Designing a nanobody against a HicA family toxin

The target is a HicA family toxin from a type II toxin-antitoxin system of the DPANN group of archaea. The site spans helix, strand and loop, offering both nonpolar side chains and exposed backbone.

Target sequence: MRLTPIDANRLVKVLGLIGYFPVRQRGSHLILENQQTRKITVVPMRGKDVGVGLLGMILKEVGLSKEEYHRLLVKV

Starting nanobody: EVQLVESGGGLVQPGGSLRLSCAASGFTLSEVTAAWYRQAPGKGRELVAGINAFDNYAYADSVKGRFTISRDNAKNTLYLQMNSLRPEDTAVYYCAALLAIKGRGGGAELYWGQGTLVTVSS

Folding the sequences together gives this model.
């Protein structure tokens, strides 16, 4: 399935399902850390949707395949 | 309107216990990610404990086994039970919730309470 832009709040909810929680906020950027793996990712929280390019980079960084991502999307 | 009101801070001896409360209004706490953060003098804010809408929990390593986050949905209130308190737990503790930004553009933002001071000292 192809990626499409996503609302930042929904993306943070998906990341929450795999253990990412906000640890800091710097301006419009929310810094999230997985409490089990210690991996960090950053989500821009103001403005329009998170675009496909940045979304793809975030998914790679957190280790989610497109298929896993779409399964989690149904839950949020 | 959105409000987060912390209470329960105070002075406590090392090894003691304290329970913080955060009364939320203007939104449903069980539908969002909510967390406790703390800020010690001269330091930045750090995550202490969090709970999301899916009942997943997070704890900072420094508090695991000593602190417990919980939520009372009927009271729309977030709690932090702090046991075995240490001097390094001294900080202002903040309740925060990640809420959708209404209006043009969408997104979300952390909304903060005013904080409650916890002092752990002999």
């Amino acid at each position: 399935m192809r990626l499409t832009p996503i609302d930042a709040n929904r993306l943070v909810k998906v990341l929450g399902l795999i253990g990412y929680f906000p640890v800091r906020q710097r301006g419009s950027h929310l810094i999230l850390e997985n409490q089990q793996t210690r991996k960090i990712t950053v989500v821009p929280m103001r403005g329009k949707d998170v675009g496909v390019g940045l979304l793809g980079m975030i998914l790679k960084e957190v280790g989610l395949s497109k298929e896993e991502y779409h399964r989690l999307l149904v839950k949020v | 309107e959105v409000q987060l009101v912390e209470s329960g801070g105070g002075l406590v001896q090392p090894g003691g216990s304290l329970r913080l409360s955060c009364a939320a209004s203007g939104f449903t706490l069980s539908e969002v990610t909510a967390a406790w953060y703390r800020q010690a003098p001269g330091k930045g804010r750090e995550l202490v404990a969090g709970i999301n809408a899916f009942d997943n929990y997070a704890y900072a390593d420094s508090v695991k086994g000593r602190f417990t986050i919980s939520r009372d949905n009927a009271k729309n209130t977030l709690y932090l039970q702090m046991n075995s308190l240490r001097p390094e737990d001294t900080a202002v503790y903040y309740c925060a919730a990640l809420l959708a930004i209404k209006g043009r553009g969408g997104g979300a933002e952390l909304y903060w309470g005013q904080g409650t001071l916890v002092t752990v000292s002999s």

Numbering is sequential along each chain and follows no antibody scheme. All structures and effects on binding here are computed estimates, and none has been measured.

At the start, the binder's CDR1 and CDR2 loops gather around target Phe21, its framework covers target Pro22 and Val23, and its CDR3 loop reaches target Asn9, Leu30 and Met45. Each mutant is made from the running best, initially this nanobody.

Is methionine in place of Gly107 a neutral change for binding?

Result: No, it is predicted to be very detrimental. This CDR3 glycine's backbone hydrogen-bonds to target Asp7, whereas the mutant cannot be placed reliably on the target. The loop may need glycine's flexibility or small size.

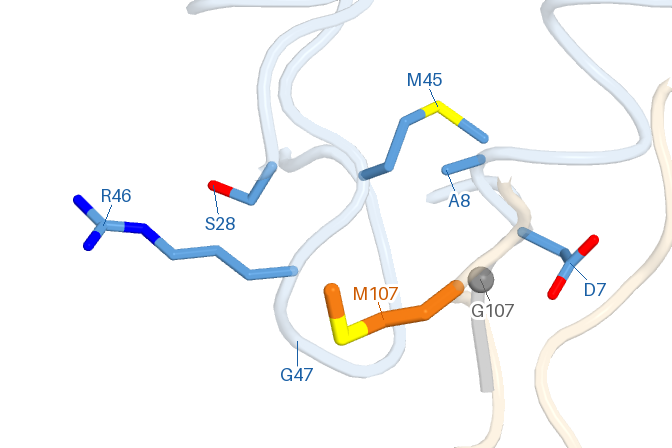
Methionine in place of Gly107 near target Asp7 and Gly47, with the old residue gray, the new one orange and the target's residues blue. Here and below, any dashes link polar atoms that lie close in one sampled model; a bond that most other predictions lack is treated as absent in the text.

Does leucine in place of Ala108 make the nanobody bind better?

Result: Yes, predicted binding rises greatly, making this the running best. Leucine keeps alanine's contact with target Asn9 and its backbone hydrogen bond to target Met45, and adds packing against target Ala8 and Met45. Binder Ala100 also gains contact with target Asn9. Fuller nonpolar packing probably outweighs the loss of binder Gly107's bond to target Asp7 and binder Leu110's packing against target Gln25.

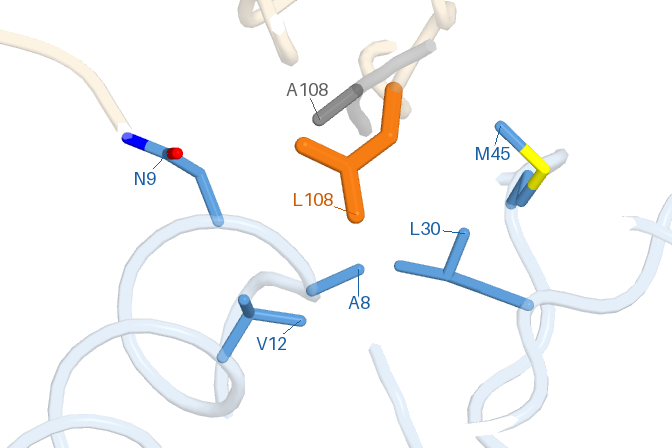
Leucine in place of Ala108, with target Ala8, Asn9 and Met45.

Is binding impaired by aspartate in place of Asn56 together with phenylalanine in place of Leu108?

Result: Yes, predicted binding is severely impaired. Asn56 lies against target Phe21, and Leu108 against target Ala8, Asn9 and Met45, but the mutant has no dependable bound arrangement. Either a charge beside the target's ring or excess bulk at 108 could be responsible.

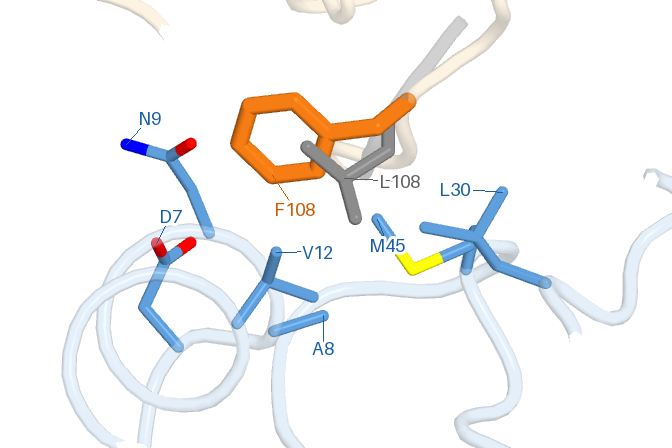
Phenylalanine in place of Leu108, with target Ala8, Asn9 and Met45.

Is the version with tyrosine in place of Phe54 a better binder than the running best?

Result: No, they are predicted to be on par, and phenylalanine stays. Both rings rest against target Lys13 and Leu17, although tyrosine gives up target Val76. Binder Lys64 also comes near the like-charged target Arg38. The added hydroxyl seems to offer little.

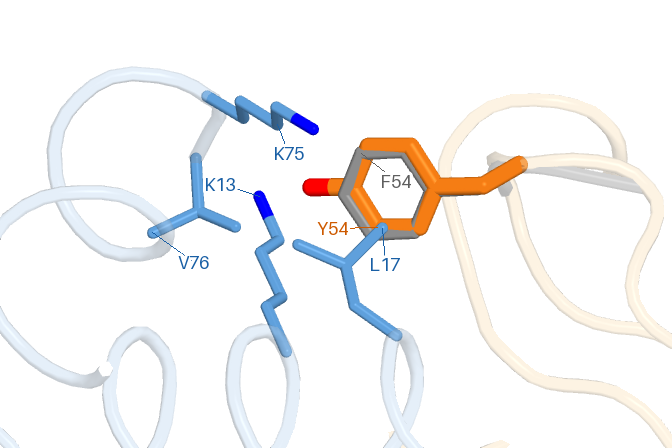
Tyrosine in place of Phe54, with target Lys13, Leu17 and Val76.

Are leucine in place of Phe54 and lysine in place of Ala100 neutral as a pair?

Result: No, they are predicted to be detrimental. Leucine keeps target Leu17 but loses target Lys13 and Val76. Lysine only grazes target Asp7 and Asn9, where alanine sits snugly against the latter. Either loss of packing could matter.

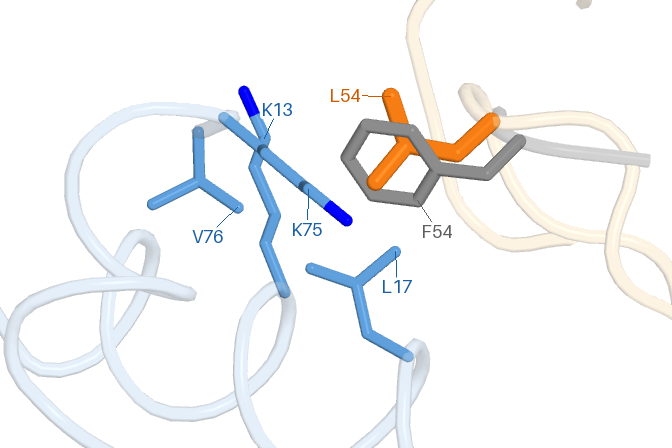
Leucine in place of Phe54, with target Lys13, Leu17 and Val76.

Does phenylalanine in place of Gly50 improve binding?

Result: No, the mutant is predicted to bind far worse. This CDR2 glycine just brushes target Phe21, and with phenylalanine no convincing complex emerges. Slight contact need not mean spare room: glycine may be leaving the space that the target's ring needs.

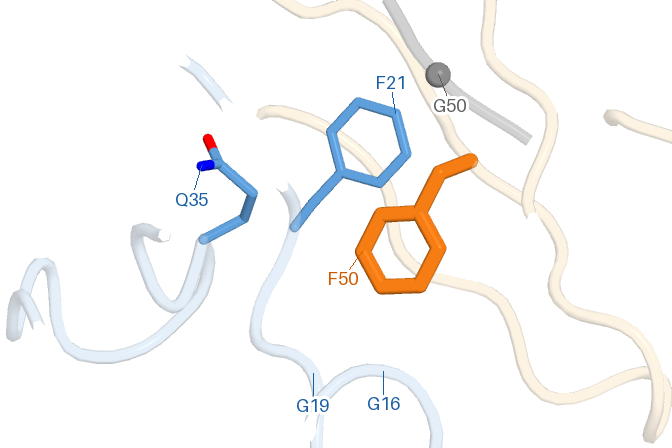
Phenylalanine in place of Gly50, with target Phe21 and Gln35.

Is binding impaired by arginine in place of Glu109?

Result: Not at all; predicted binding is enhanced, and this becomes the running best. Glu109 forms a salt bridge with target Arg46 in the starting design, but by this stage it only skims target Met45, as does arginine. Binder Ala58 loses its contact with target Gln35. These contacts do not explain the gain.

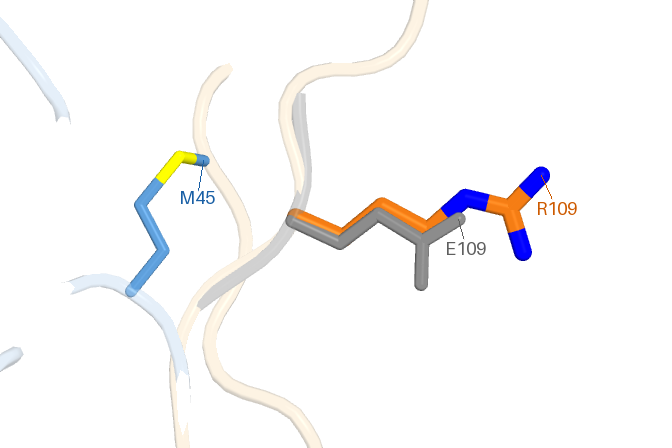
Arginine in place of Glu109, with target Met45.

Does the mutant with valine in place of Asn56 and methionine in place of Tyr57 outdo the running best?

Result: Yes, it is the better predicted binder, and both changes carry forward. As before, position 56 rests on target Phe21 and position 57 hardly reaches it, while binder Leu98 loses contact with target Val12. Nonpolar valine may suit the ring better than an amide does, but neither change is tested alone.

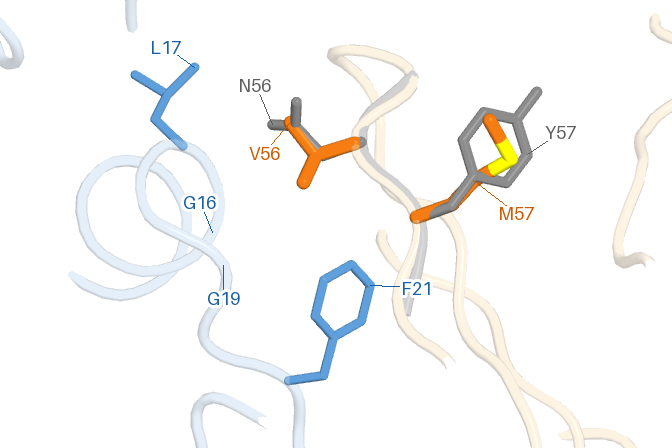
Valine in place of Asn56 and methionine in place of Tyr57, with target Leu17 and Phe21.

Is tryptophan in place of Leu98 neutral as far as binding goes?

Result: No, it is predicted to be highly detrimental. Tryptophan keeps leucine's contact with target Leu30 and adds target Pro22, Arg24 and Gln25. However, binder Tyr37 loses its packing against target Pro22 and Val23, and binder Ala100 leaves target Asn9. The large ring seems to win its contacts at the expense of more useful ones.

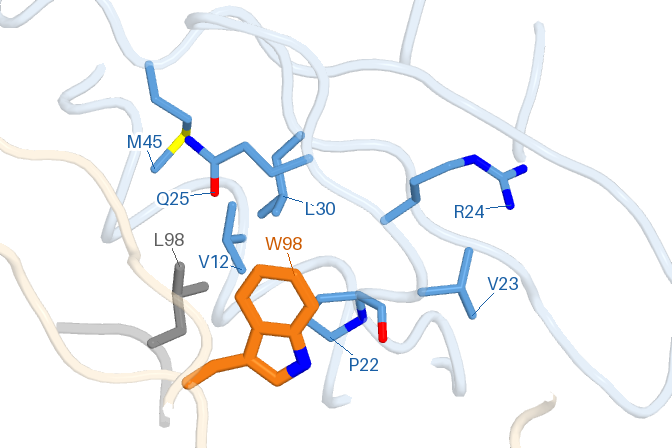
Tryptophan in place of Leu98, with target Pro22, Gln25 and Leu30.

Do tyrosine in place of Phe54 and serine in place of Gly106 strengthen binding?

Result: No, predicted binding stays about the same, and neither is kept. Tyrosine matches phenylalanine's contacts this time, and serine, like glycine, only skirts the target around its Gly47. Gains elsewhere, including a hydrogen bond from binder Leu108's backbone to target Gln25, may offset losses such as binder Gly105's backbone bond with target Lys48.

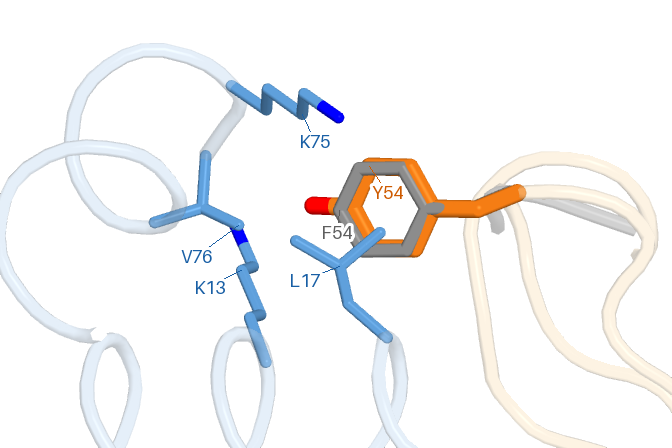
Tyrosine in place of Phe54, with target Lys13, Leu17 and Val76.

Does binding suffer with alanine in place of Gly50 and leucine in place of Phe54?

Result: Yes, predicted binding is impaired. Alanine meets target Phe21 more fully than glycine does, but leucine again loses target Lys13 and Val76, and binder Asn52 loses its hydrogen bond to target Gly16. Both mutants with Leu54 fare worse, which casts suspicion on it without isolating it.

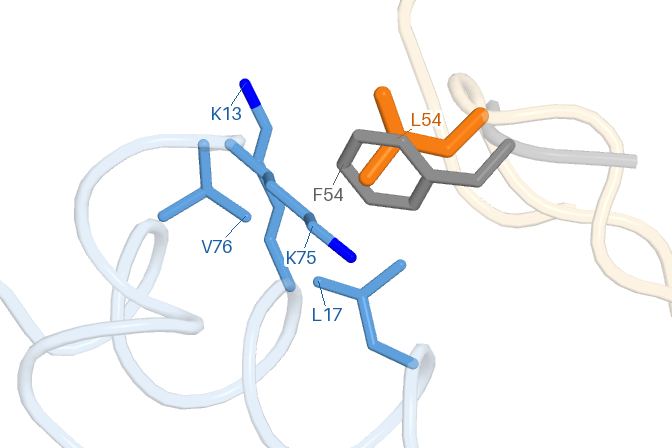
Leucine in place of Phe54, with target Lys13, Leu17 and Val76.

Is the version with lysine in place of Gly50 and serine in place of Leu110 better than the running best?

Result: No, it is predicted to be a far poorer binder. Its position on the target is too uncertain for new contacts to be read. Lysine may force bulk and charge against target Phe21, while serine removes the nonpolar side chain that covers target Leu30.

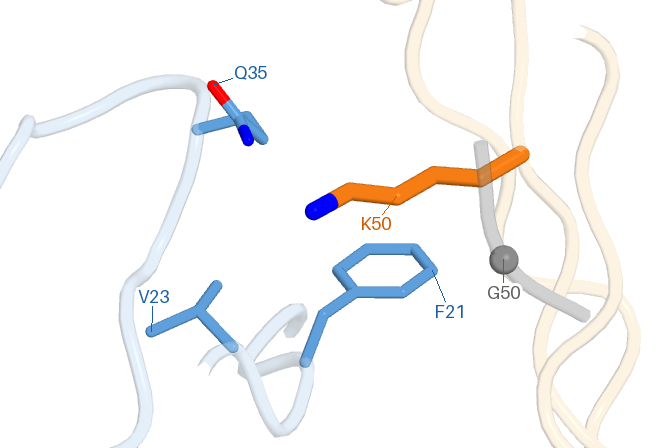
Lysine in place of Gly50, with target Phe21, Val23 and Gln35.

Are isoleucine in place of Val56 and isoleucine in place of Tyr59 neutral together?

Result: Yes, they are predicted to be neutral, and the running best stands. Ile56 keeps target Phe21 and also reaches target Leu17, with no evident benefit. Position 59 has only glancing contact with target Gln35 either way.

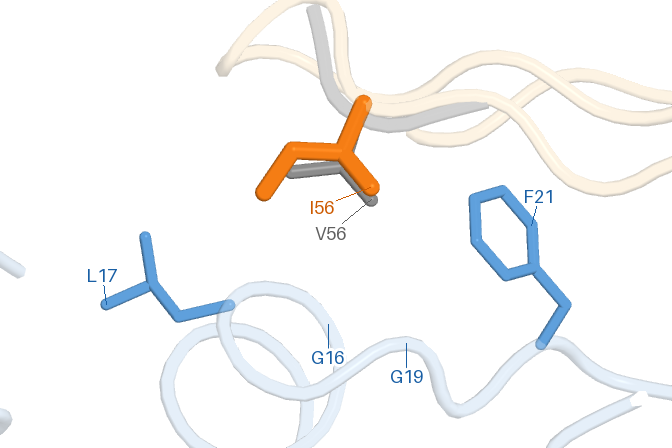
Isoleucine in place of Val56, with target Leu17 and Phe21.

Does glutamine in place of Gly106 make the nanobody bind better?

Result: No, predicted binding is about the same, so glycine stays. Where glycine scarcely meets target Gly47, glutamine bonds with it backbone to backbone, but binder Gly105 loses its similar bond with target Lys48. This looks like an even trade.

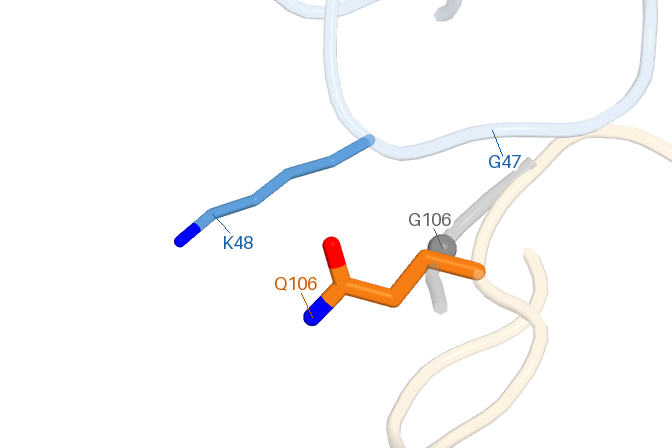
Glutamine in place of Gly106, with target Gly47 and Lys48.

Is binding impaired by aspartate in place of Glu31 and isoleucine in place of Gly50?

Result: Yes, predicted binding falls sharply. Either acid at 31 is only marginally in touch with target Lys13. Isoleucine presses on target Phe21 and Pro22, while binder Thr33 loses target Phe21 and binder Tyr37 stops packing against target Pro22 and Val23. The branched side chain plausibly wedges the surfaces apart, though it is not tested alone.

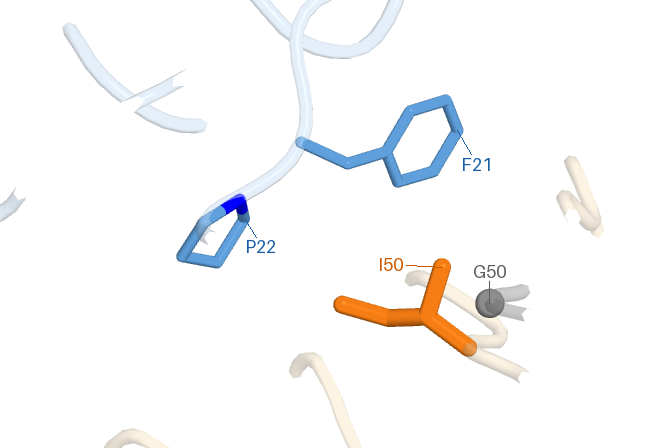
Isoleucine in place of Gly50, with target Phe21 and Pro22.

Is the mutant with tyrosine in place of Gly50 a better binder than the running best?

Result: No, it is predicted to be much poorer. Glycine's light touch on target Phe21 gives way to a complex with no trustworthy geometry. As with phenylalanine here, crowding is the likely cause.

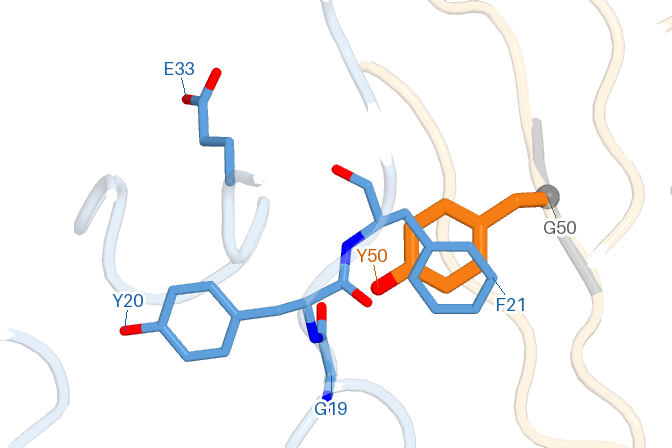
Tyrosine in place of Gly50, laid onto the earlier design's pose, with target Tyr20, Phe21 and Glu33.

Are phenylalanine in place of Val56 and isoleucine in place of Leu110 neutral for binding?

Result: No, together they are predicted to be very detrimental. Phenylalanine keeps target Phe21 and adds target Leu17, while position 110 switches from target Leu30 to target Met45. Binder Thr33 and Tyr37 again lose their packing along target Phe21 to Val23. Either change could be unseating the binder.

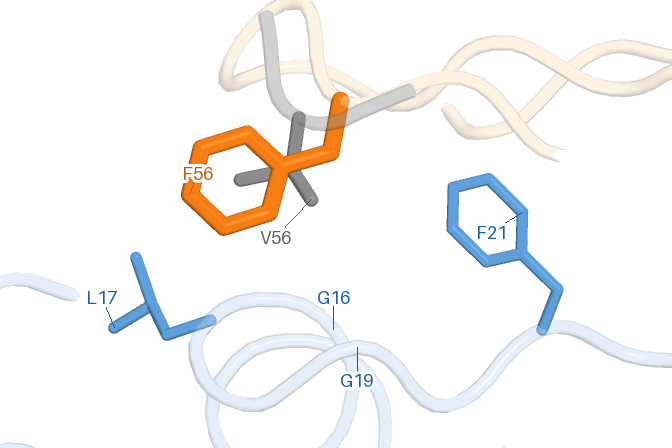
Phenylalanine in place of Val56, with target Leu17 and Phe21.

The overall best design has valine in place of Asn56, methionine in place of Tyr57, leucine in place of Ala108 and arginine in place of Glu109. It is predicted to bind far better than the start, and its interface is modelled with confidence.

Final nanobody: EVQLVESGGGLVQPGGSLRLSCAASGFTLSEVTAAWYRQAPGKGRELVAGINAFDVMAYADSVKGRFTISRDNAKNTLYLQMNSLRPEDTAVYYCAALLAIKGRGGGLRLYWGQGTLVTVSS

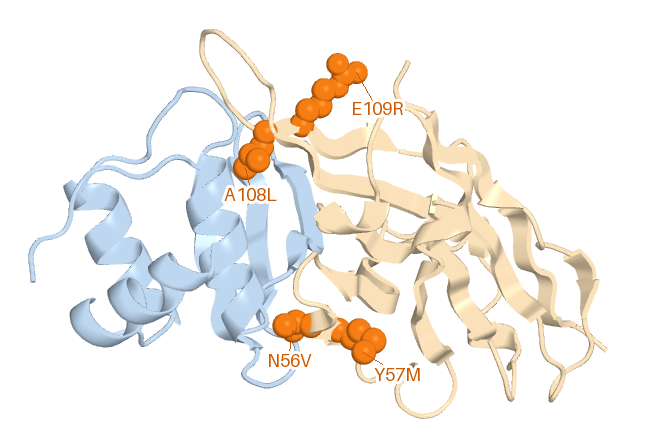
The final complex, with the target pale blue, the binder pale orange and side chains that differ from the start as orange spheres.

The predictions favor a binder that surrounds target Phe21 with modest side chains, here Thr33, Asn52, Val56 and Ala58, and keeps glycine at 50. They favor an aromatic ring at binder position 54 against target Lys13 and Leu17. In the framework, Tyr37 covers target Pro22 and Val23 and hydrogen-bonds to the proline's backbone, Leu47 meets target Val23 and Gln35, and Asp61 pairs with target Arg38, although none of these framework positions is varied.

In CDR3, the clearest predicted gain comes from leucine at 108, against target Ala8, Asn9 and Met45. Binder Leu98 and Leu110 cover target Leu30, while binder Gly105 and Gly107 bond to the backbone of target Lys48 and Gly47. Arginine is favored over glutamate at 109, for reasons that remain unclear.

The predictions argue against bulk at binder position 50, tryptophan at 98 and methionine at 107. Less certainly, because these come only in paired changes, they disfavor leucine at 54, aspartate or phenylalanine at 56, phenylalanine at 108 and replacing Leu110. They favor added packing only where it leaves the binder seated along the target strand from Phe21 to Val23.